Student: The target is a Bradyrhizobium spike base protein of the RCAP_Rcc01079 family.

Target sequence: MAPRPGAALRGDTTGIRSAAAVDISSTDATLTNITRGLYVGVSGNVVVQFSDDADSATVTLKNLVAGVWHPIQVQKIIKSGTTATDIVAGY

Starting antibody Fv: VH: EVQLVESGGGLVQPGGSLRLSCAASGFSLGGYGMHWVRQAPGKGLEWVAYILGFGVGTSYADSVKGRFTISADTSKNTAYLQMNSLRAEDTAVYYCARFSVGFDRDDDDFYALGLDYWGQGTLVTVSS VL: DIQMTQSPSSLSASVGDRVTITCRASQSTVNYVAWYQQKPGKAPKLLIYSTSRLESGVPSRFSGSRSGTDFTLTISSLQPEDFATYYCQQQYGATLTFGQGTKVEIK

Predicted structure:
Amino acid sequence: MAPRPGAALRGDTTGIRSAAAVDISSTDATLTNITRGLYVGVSGNVVVQFSDDADSATVTLKNLVAGVWHPIQVQKIIKSGTTATDIVAGY
Amino acid sequence: EVQLVESGGGLVQPGGSLRLSCAASGFSLGGYGMHWVRQAPGKGLEWVAYILGFGVGTSYADSVKGRFTISADTSKNTAYLQMNSLRAEDTAVYYCARFSVGFDRDDDDFYALGLDYWGQGTLVTVSS
Amino acid sequence: DIQMTQSPSSLSASVGDRVTITCRASQSTVNYVAWYQQKPGKAPKLLIYSTSRLESGVPSRFSGSRSGTDFTLTISSLQPEDFATYYCQQQYGATLTFGQGTKVEIK
Repeated sequence: MAPRPGAALRGDTTGIRSAAAVDISSTDATLTNITRGLYVGVSGNVVVQFSDDADSATVTLKNLVAGVWHPIQVQKIIKSGTTATDIVAGY
Repeated sequence: EVQLVESGGGLVQPGGSLRLSCAASGFSLGGYGMHWVRQAPGKGLEWVAYILGFGVGTSYADSVKGRFTISADTSKNTAYLQMNSLRAEDTAVYYCARFSVGFDRDDDDFYALGLDYWGQGTLVTVSS
Repeated sequence: DIQMTQSPSSLSASVGDRVTITCRASQSTVNYVAWYQQKPGKAPKLLIYSTSRLESGVPSRFSGSRSGTDFTLTISSLQPEDFATYYCQQQYGATLTFGQGTKVEIK
């Protein structure tokens, strides 16, 4: 079972110190480091594998809010099912 | 103890320029959406501009687009609003405010928290 | 462009009254509405976020709801400290839009 972000996270993205664009136009994105947060430019869902996910397990995160950091720690962004765009990973 | 403190307001002639500052403490502004919201005397709230830290995104109200520029310096934990070509209708108290999100773990669903912290405001008066 | 039409623009009420303020979104794409209270000379204060969720420290007499494109702030039993101006705010993408405000005055 993949670990999940805490329900009590209140937009707290303390610790993000850098950002890099995520490209899933052709394939899933395996991130170079576990993220401290995700940004989307256009609202939608993002399909992910969390930092502690043992393997193949995926989770659909719903209704990411455009224009803000979301406090999630993930290692992979999955192309299939992801409807949000302009995704940026924060580290 | 989240705190936002605006500064840089004052009296300026039409066509002039001002730069407003929003100093943040108790959090790192780079992890949040920072907004400027203004309120003309006796009037309601008007959204002005938005920036997400690290230069990820900016947005502006149509009324200020092309004249105002929002920026941030994460090393100083401060957001800025550069206001050029000022007009009388730009006269207002300018607030900075923090926008953030929450997460519902049971549904894997994000939600907006709105503007949860505001500064005290700084007055800009554009008058001949 | 999304507009938030807030009504009434003002109202007079007595302590203990039930007060209802409505914002109508011009488009059904509005998903989130926040409500703010502002007293003269002060910055706005967040009351309700995500349409119906109560901000920490806000009394339970405040509540928010939605029906279609109509968003409602309700004060179940008005208290002396509730005389203020109230604003709704929608978020669509990175853009925010406020209603024009509702001034709640003592009768």

Every structure and binding outcome here is predicted rather than measured.

With each chain numbered sequentially, is heavy-chain F110W plus light-chain Y32S affinity-enhancing, affinity-reducing or affinity-neutral?

Tutor: Affinity-reducing, by prediction, so both are dropped. Heavy-chain F110, in CDR-H3, nestles against target L61, L64, H70 and I72 and pairs backbones with K62. Light-chain Y32, in CDR-L1, only grazes the target. The candidate cannot be placed reliably. Tryptophan may be too bulky for that largely hydrophobic patch, but its effect is not isolated.

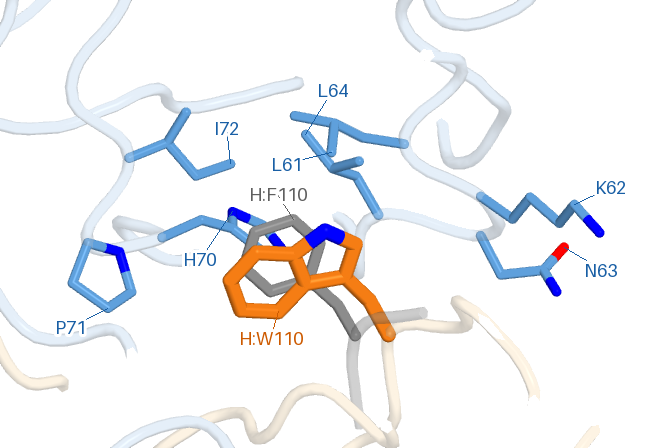
Heavy-chain F110W near target L61, L64, H70 and I72, with the old side chain gray, the new orange and target residues blue. In every panel, a dashed line is a polar contact in that particular model; some don't hold up in repeat predictions, and the text doesn't count them.

Student: True or false: heavy-chain D109E would cost some binding.

Tutor: False; it gains predicted binding and becomes the best design so far. In CDR-H3, aspartate hydrogen-bonds to target N63, whereas the longer glutamate lies against both K62 and N63. The heavy-chain F110 backbone and light-chain Y32 also gain hydrogen bonds to target N63, suggesting a better-seated loop.

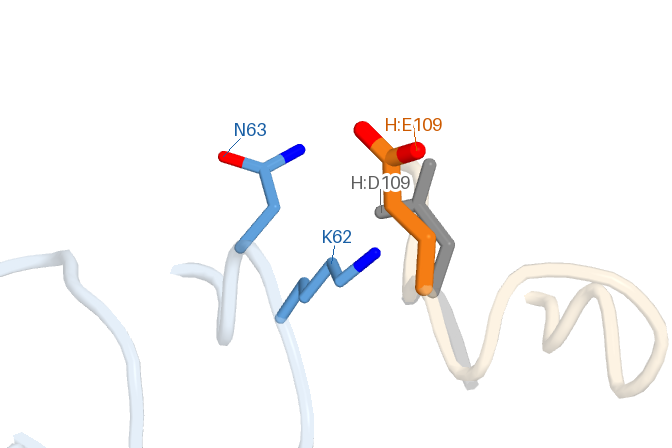
Heavy-chain D109E beside target K62 and N63.

Student: Would heavy-chain F99W with E109Q be worth keeping?

Tutor: No, modelled binding declines. In CDR-H3, F99 touches target V65 and V68, while tryptophan keeps only V68. Glutamine retains glutamate's contacts but removes a negative charge beside target K62. Either replacement could be responsible.

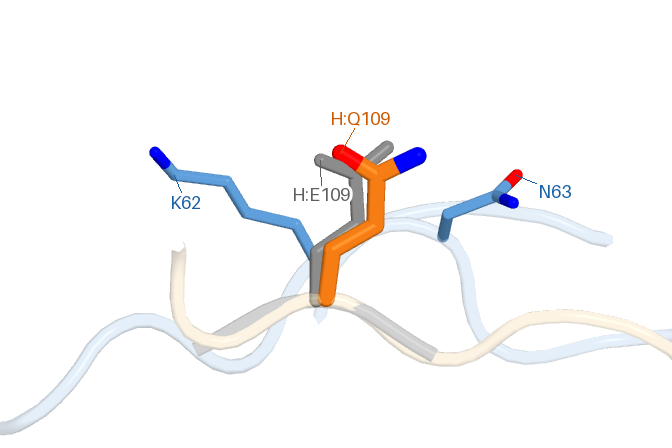
Heavy-chain E109Q beside target K62 and N63.

Student: Would heavy-chain G102I count as affinity-maturing?

Tutor: Yes, it matures predicted affinity and is carried forward. This CDR-H3 glycine merely brushes target G6, while isoleucine rests against A8, L9 and R10. Heavy-chain R105 also picks up target A7. The added packing probably outweighs heavy-chain V101 losing target V68.

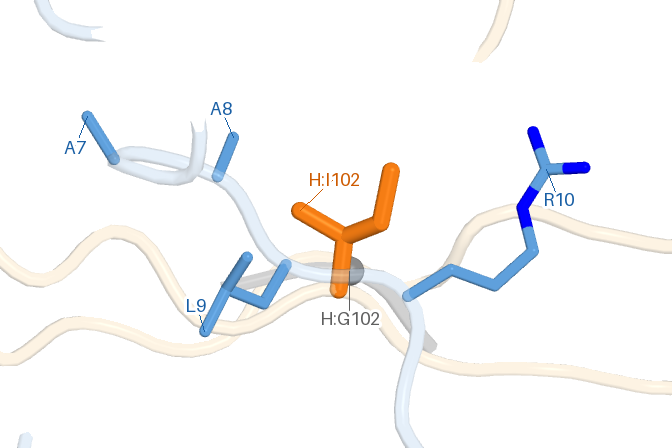
Heavy-chain G102I with target A7, A8, L9 and R10.

Student: Assess whether heavy-chain L52P with E109D damages binding.

Tutor: It does; predicted binding suffers greatly. L52, in CDR-H2, fits against hydrophobic target Y39, V68 and W69, whereas proline only skims G67 and W69. That lost packing is a likely cause, although E109D also reverses an earlier gain.

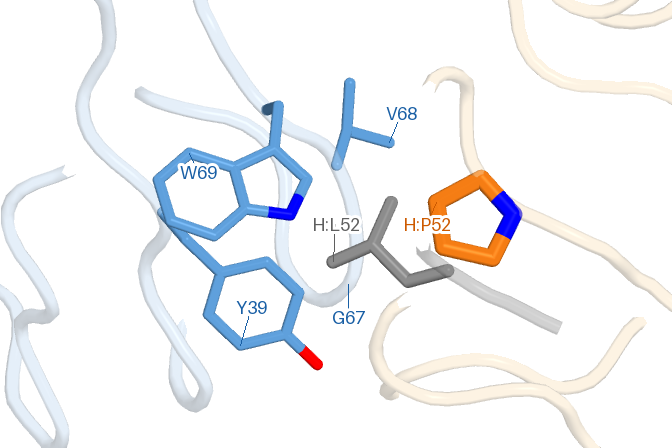
Heavy-chain L52P with target Y39, G67, V68 and W69.

Student: How would you categorise heavy-chain G30S?

Tutor: Affinity-neutral in the model, so glycine stays. This CDR-H1 position barely reaches target W69, and serine adds only a glancing touch on I16, apparently too little to matter.

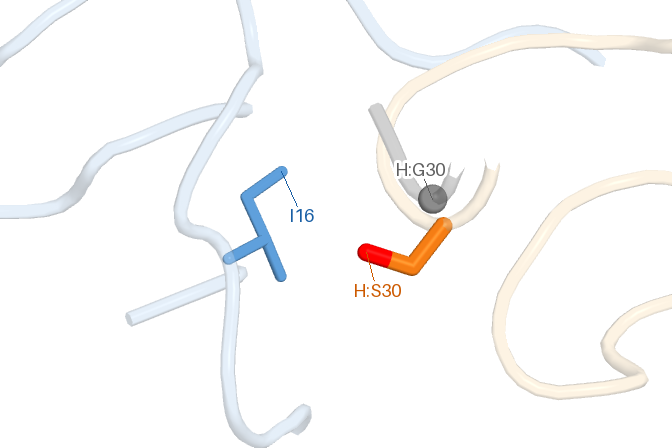
Heavy-chain G30S near target I16.

Student: True or false: light-chain Y32D would cost some binding.

Tutor: False; predicted binding is retained, though the replacement is not adopted. Tyrosine leans on target N63 and hydrogen-bonds to it, while aspartate makes no lasting contact. That interaction therefore seems dispensable.

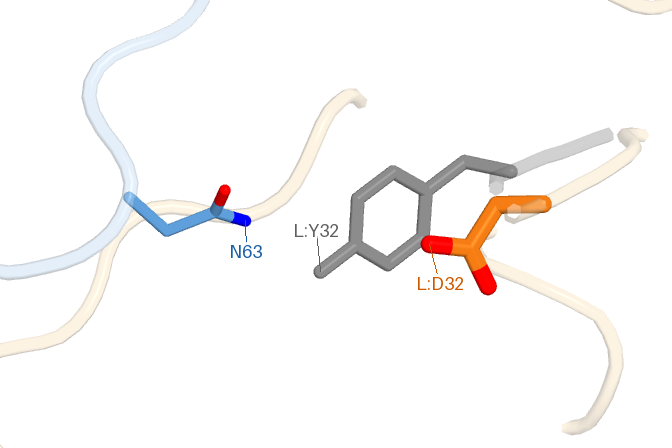
Light-chain Y32D near target N63.

Student: If heavy-chain F99L and F103Y were adopted, would they be worth keeping?

Tutor: No, computed binding declines. Leucine still meets target V68. At CDR-H3 position 103, tyrosine keeps target L61 and touches L9, but the backbone hydrogen bond to L9 disappears. Heavy-chain R105 also leaves target A7. These losses may matter, but neither replacement can be singled out.

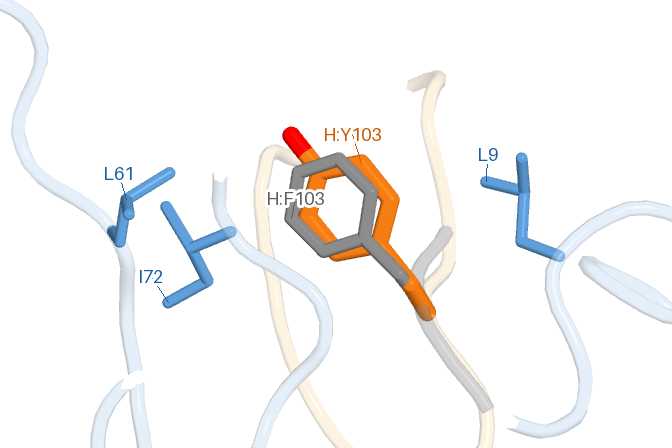
Heavy-chain F103Y with target L9, L61 and I72.

Student: Would heavy-chain F99L with V101L mature affinity?

Tutor: No, it sharply erodes predicted affinity. V101, in CDR-H3, sits against target V65 and H70 and shares a backbone hydrogen bond with G11, while heavy-chain F99 covers target V68. With two leucines, no trustworthy bound arrangement emerges, leaving no new contacts to explain the drop.

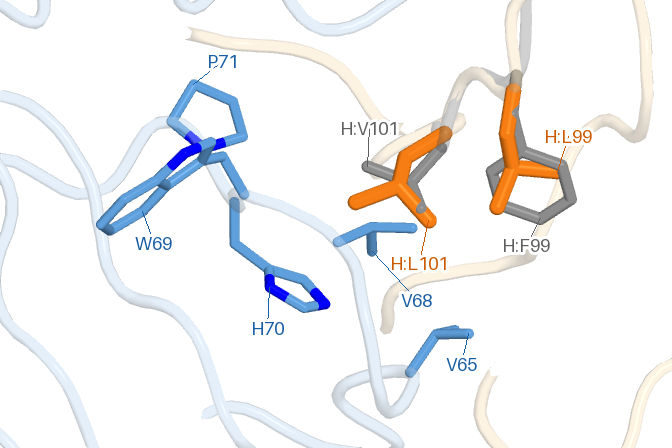
Heavy-chain V101L and F99L near target V65, V68 and H70.

Student: Does heavy-chain V101P damage binding?

Tutor: It does; modelled binding suffers severely, and the antibody's placement is again uncertain. Proline lacks an amide hydrogen and constrains the backbone, so it plausibly disrupts both the bond to target G11 and the fit against V65 and H70.

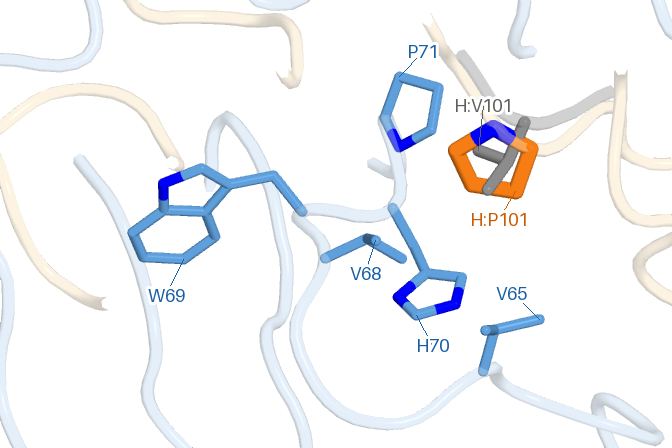
Heavy-chain V101P near target V65, V68 and H70.

Student: Categorise heavy-chain V101L with E109N.

Tutor: Strongly affinity-reducing, by prediction. Leucine touches target V68 and H70 but gives up V65 and the G11 bond. Asparagine keeps target K62 but loses N63, and heavy-chain I102 loses target L9. Both replacements may contribute, yet every candidate replacing V101 fares far worse, suggesting that compact, beta-branched valine suits this spot.

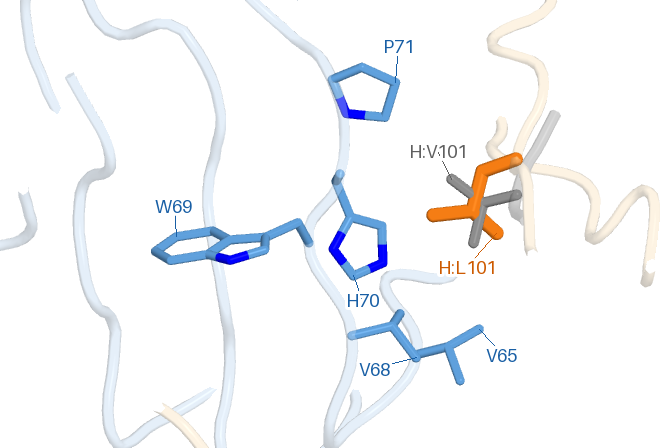
Heavy-chain V101L with target V65, V68 and H70.

Student: True or false: heavy-chain D106Q with D108Y would cost some binding.

Tutor: False; expected binding holds about level, and the best design so far stands. In CDR-H3, position 106 hardly reaches the target either way. Tyrosine 108 keeps target V59 and the K62 backbone bond, adding F50 and L61. Contacts elsewhere with target V65 and A7 disappear, perhaps cancelling that gain.

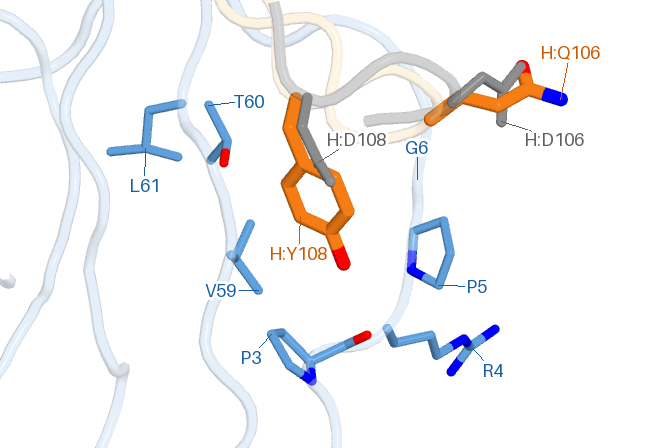
Heavy-chain D108Y and D106Q with target P5, G6, V59 and L61.

Student: Would heavy-chain G31D with D108N be worth keeping?

Tutor: Yes, predicted binding improves, and both are kept. In CDR-H1, the glycine backbone hydrogen-bonds to target T13. Aspartate instead bonds to the backbone of target G15 and I16, a natural role for a carboxylate. Asparagine 108 preserves the backbone bond to target K62 but loses V59 here. The aspartate's bonds could explain the gain, although neither replacement appears alone.

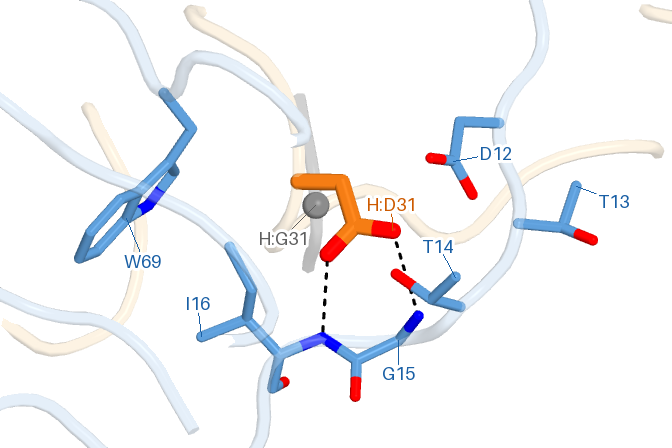
Heavy-chain G31D with target T13, T14, G15 and I16.

Student: Would heavy-chain Y32E with R105N be affinity-maturing?

Tutor: No, it erodes computed affinity. Heavy-chain Y32, in CDR-H1, hydrogen-bonds to the target G11 backbone, and R105, in CDR-H3, rests on target A7. Neither new residue holds a contact. The antibody also shifts, and target R10 loses both heavy-chain L113 and its salt bridge to light-chain E55. The combined losses probably explain the decline.

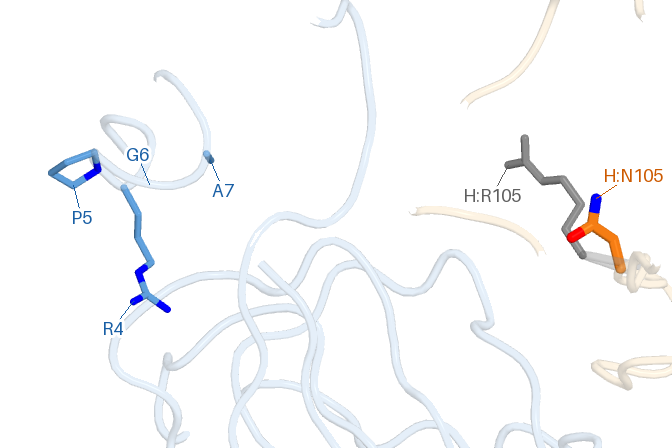
Heavy-chain R105N near target R4, P5, G6 and A7.

Student: Assess whether heavy-chain G26Y with I102Y damages binding.

Tutor: It doesn't; predicted binding improves, and both are adopted. Tyrosine 26, in CDR-H1, lies against target R10 where glycine had no stable contact, and aromatic rings generally pair well with arginine. Tyrosine 102 gives up isoleucine's contact with target A8 and finds no steady partner.

The antibody shifts too: heavy-chain D31 gains a salt bridge to target R36, heavy-chain S28 bonds to the target G15 backbone, and heavy-chain F54 reaches target S18. Meanwhile, heavy-chain Y32 loses its bond to target G11, and heavy-chain V56 leaves target Y39 and W69. The gain may reflect this whole rearrangement, so neither replacement earns sole credit.

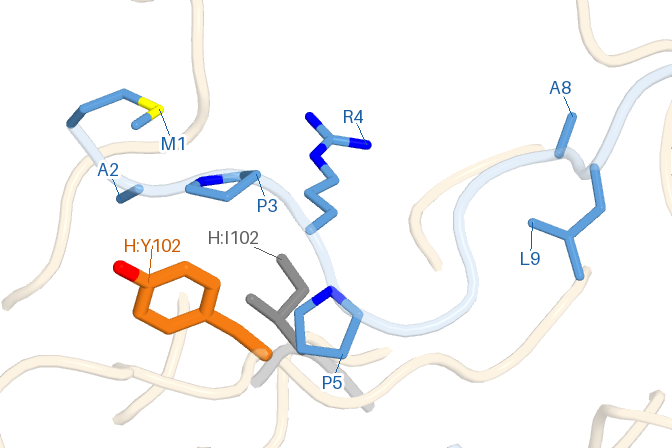
Heavy-chain I102Y near target R4, P5, A8 and L9.

Student: Which design is best overall?

Tutor: That last candidate, with heavy-chain G26Y, G31D, G102Y, D108N and D109E relative to the start, and an unchanged light chain. It is predicted to bind far better than the starting design, with a confidently modelled interface.

Final sequence: VH: EVQLVESGGGLVQPGGSLRLSCAASYFSLGDYGMHWVRQAPGKGLEWVAYILGFGVGTSYADSVKGRFTISADTSKNTAYLQMNSLRAEDTAVYYCARFSVYFDRDDNEFYALGLDYWGQGTLVTVSS VL: DIQMTQSPSSLSASVGDRVTITCRASQSTVNYVAWYQQKPGKAPKLLIYSTSRLESGVPSRFSGSRSGTDFTLTISSLQPEDFATYYCQQQYGATLTFGQGTKVEIK

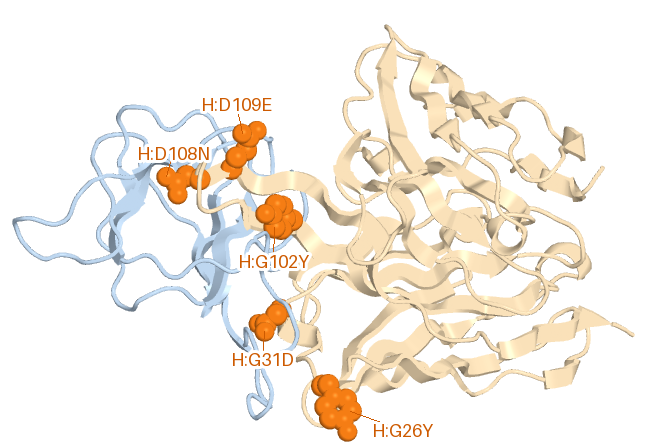
The final complex, with the target pale blue, the antibody pale orange and side chains differing from the start as orange spheres.

Student: What does this target want from a binder?

Tutor: The predictions favor closely fitted hydrophobic side chains on the heavy chain: F110 and F103 around target L61, V101 against target V65 and H70, F99 on target V68, L52 on target Y39, V68 and W69, and F54 along target I16 to S18.

Around these, they favor CDR-H3 backbone bonds to target K62 and glutamate over aspartate at heavy-chain 109. With less certainty, since each arrives in a pair, they favor aspartate at heavy-chain 31 near target R36 and tyrosine at heavy-chain 26 against target R10. Heavy-chain 108 appears tolerant while its backbone bond survives, and heavy-chain 30 and light-chain 32 accept serine and aspartate respectively.

They disfavor proline at heavy-chain 101 most clearly. Paired replacements also caution against heavy-chain leucine at 101, proline at 52, exchanging the phenylalanines at 99, 103 or 110, and combining Y32E with R105N.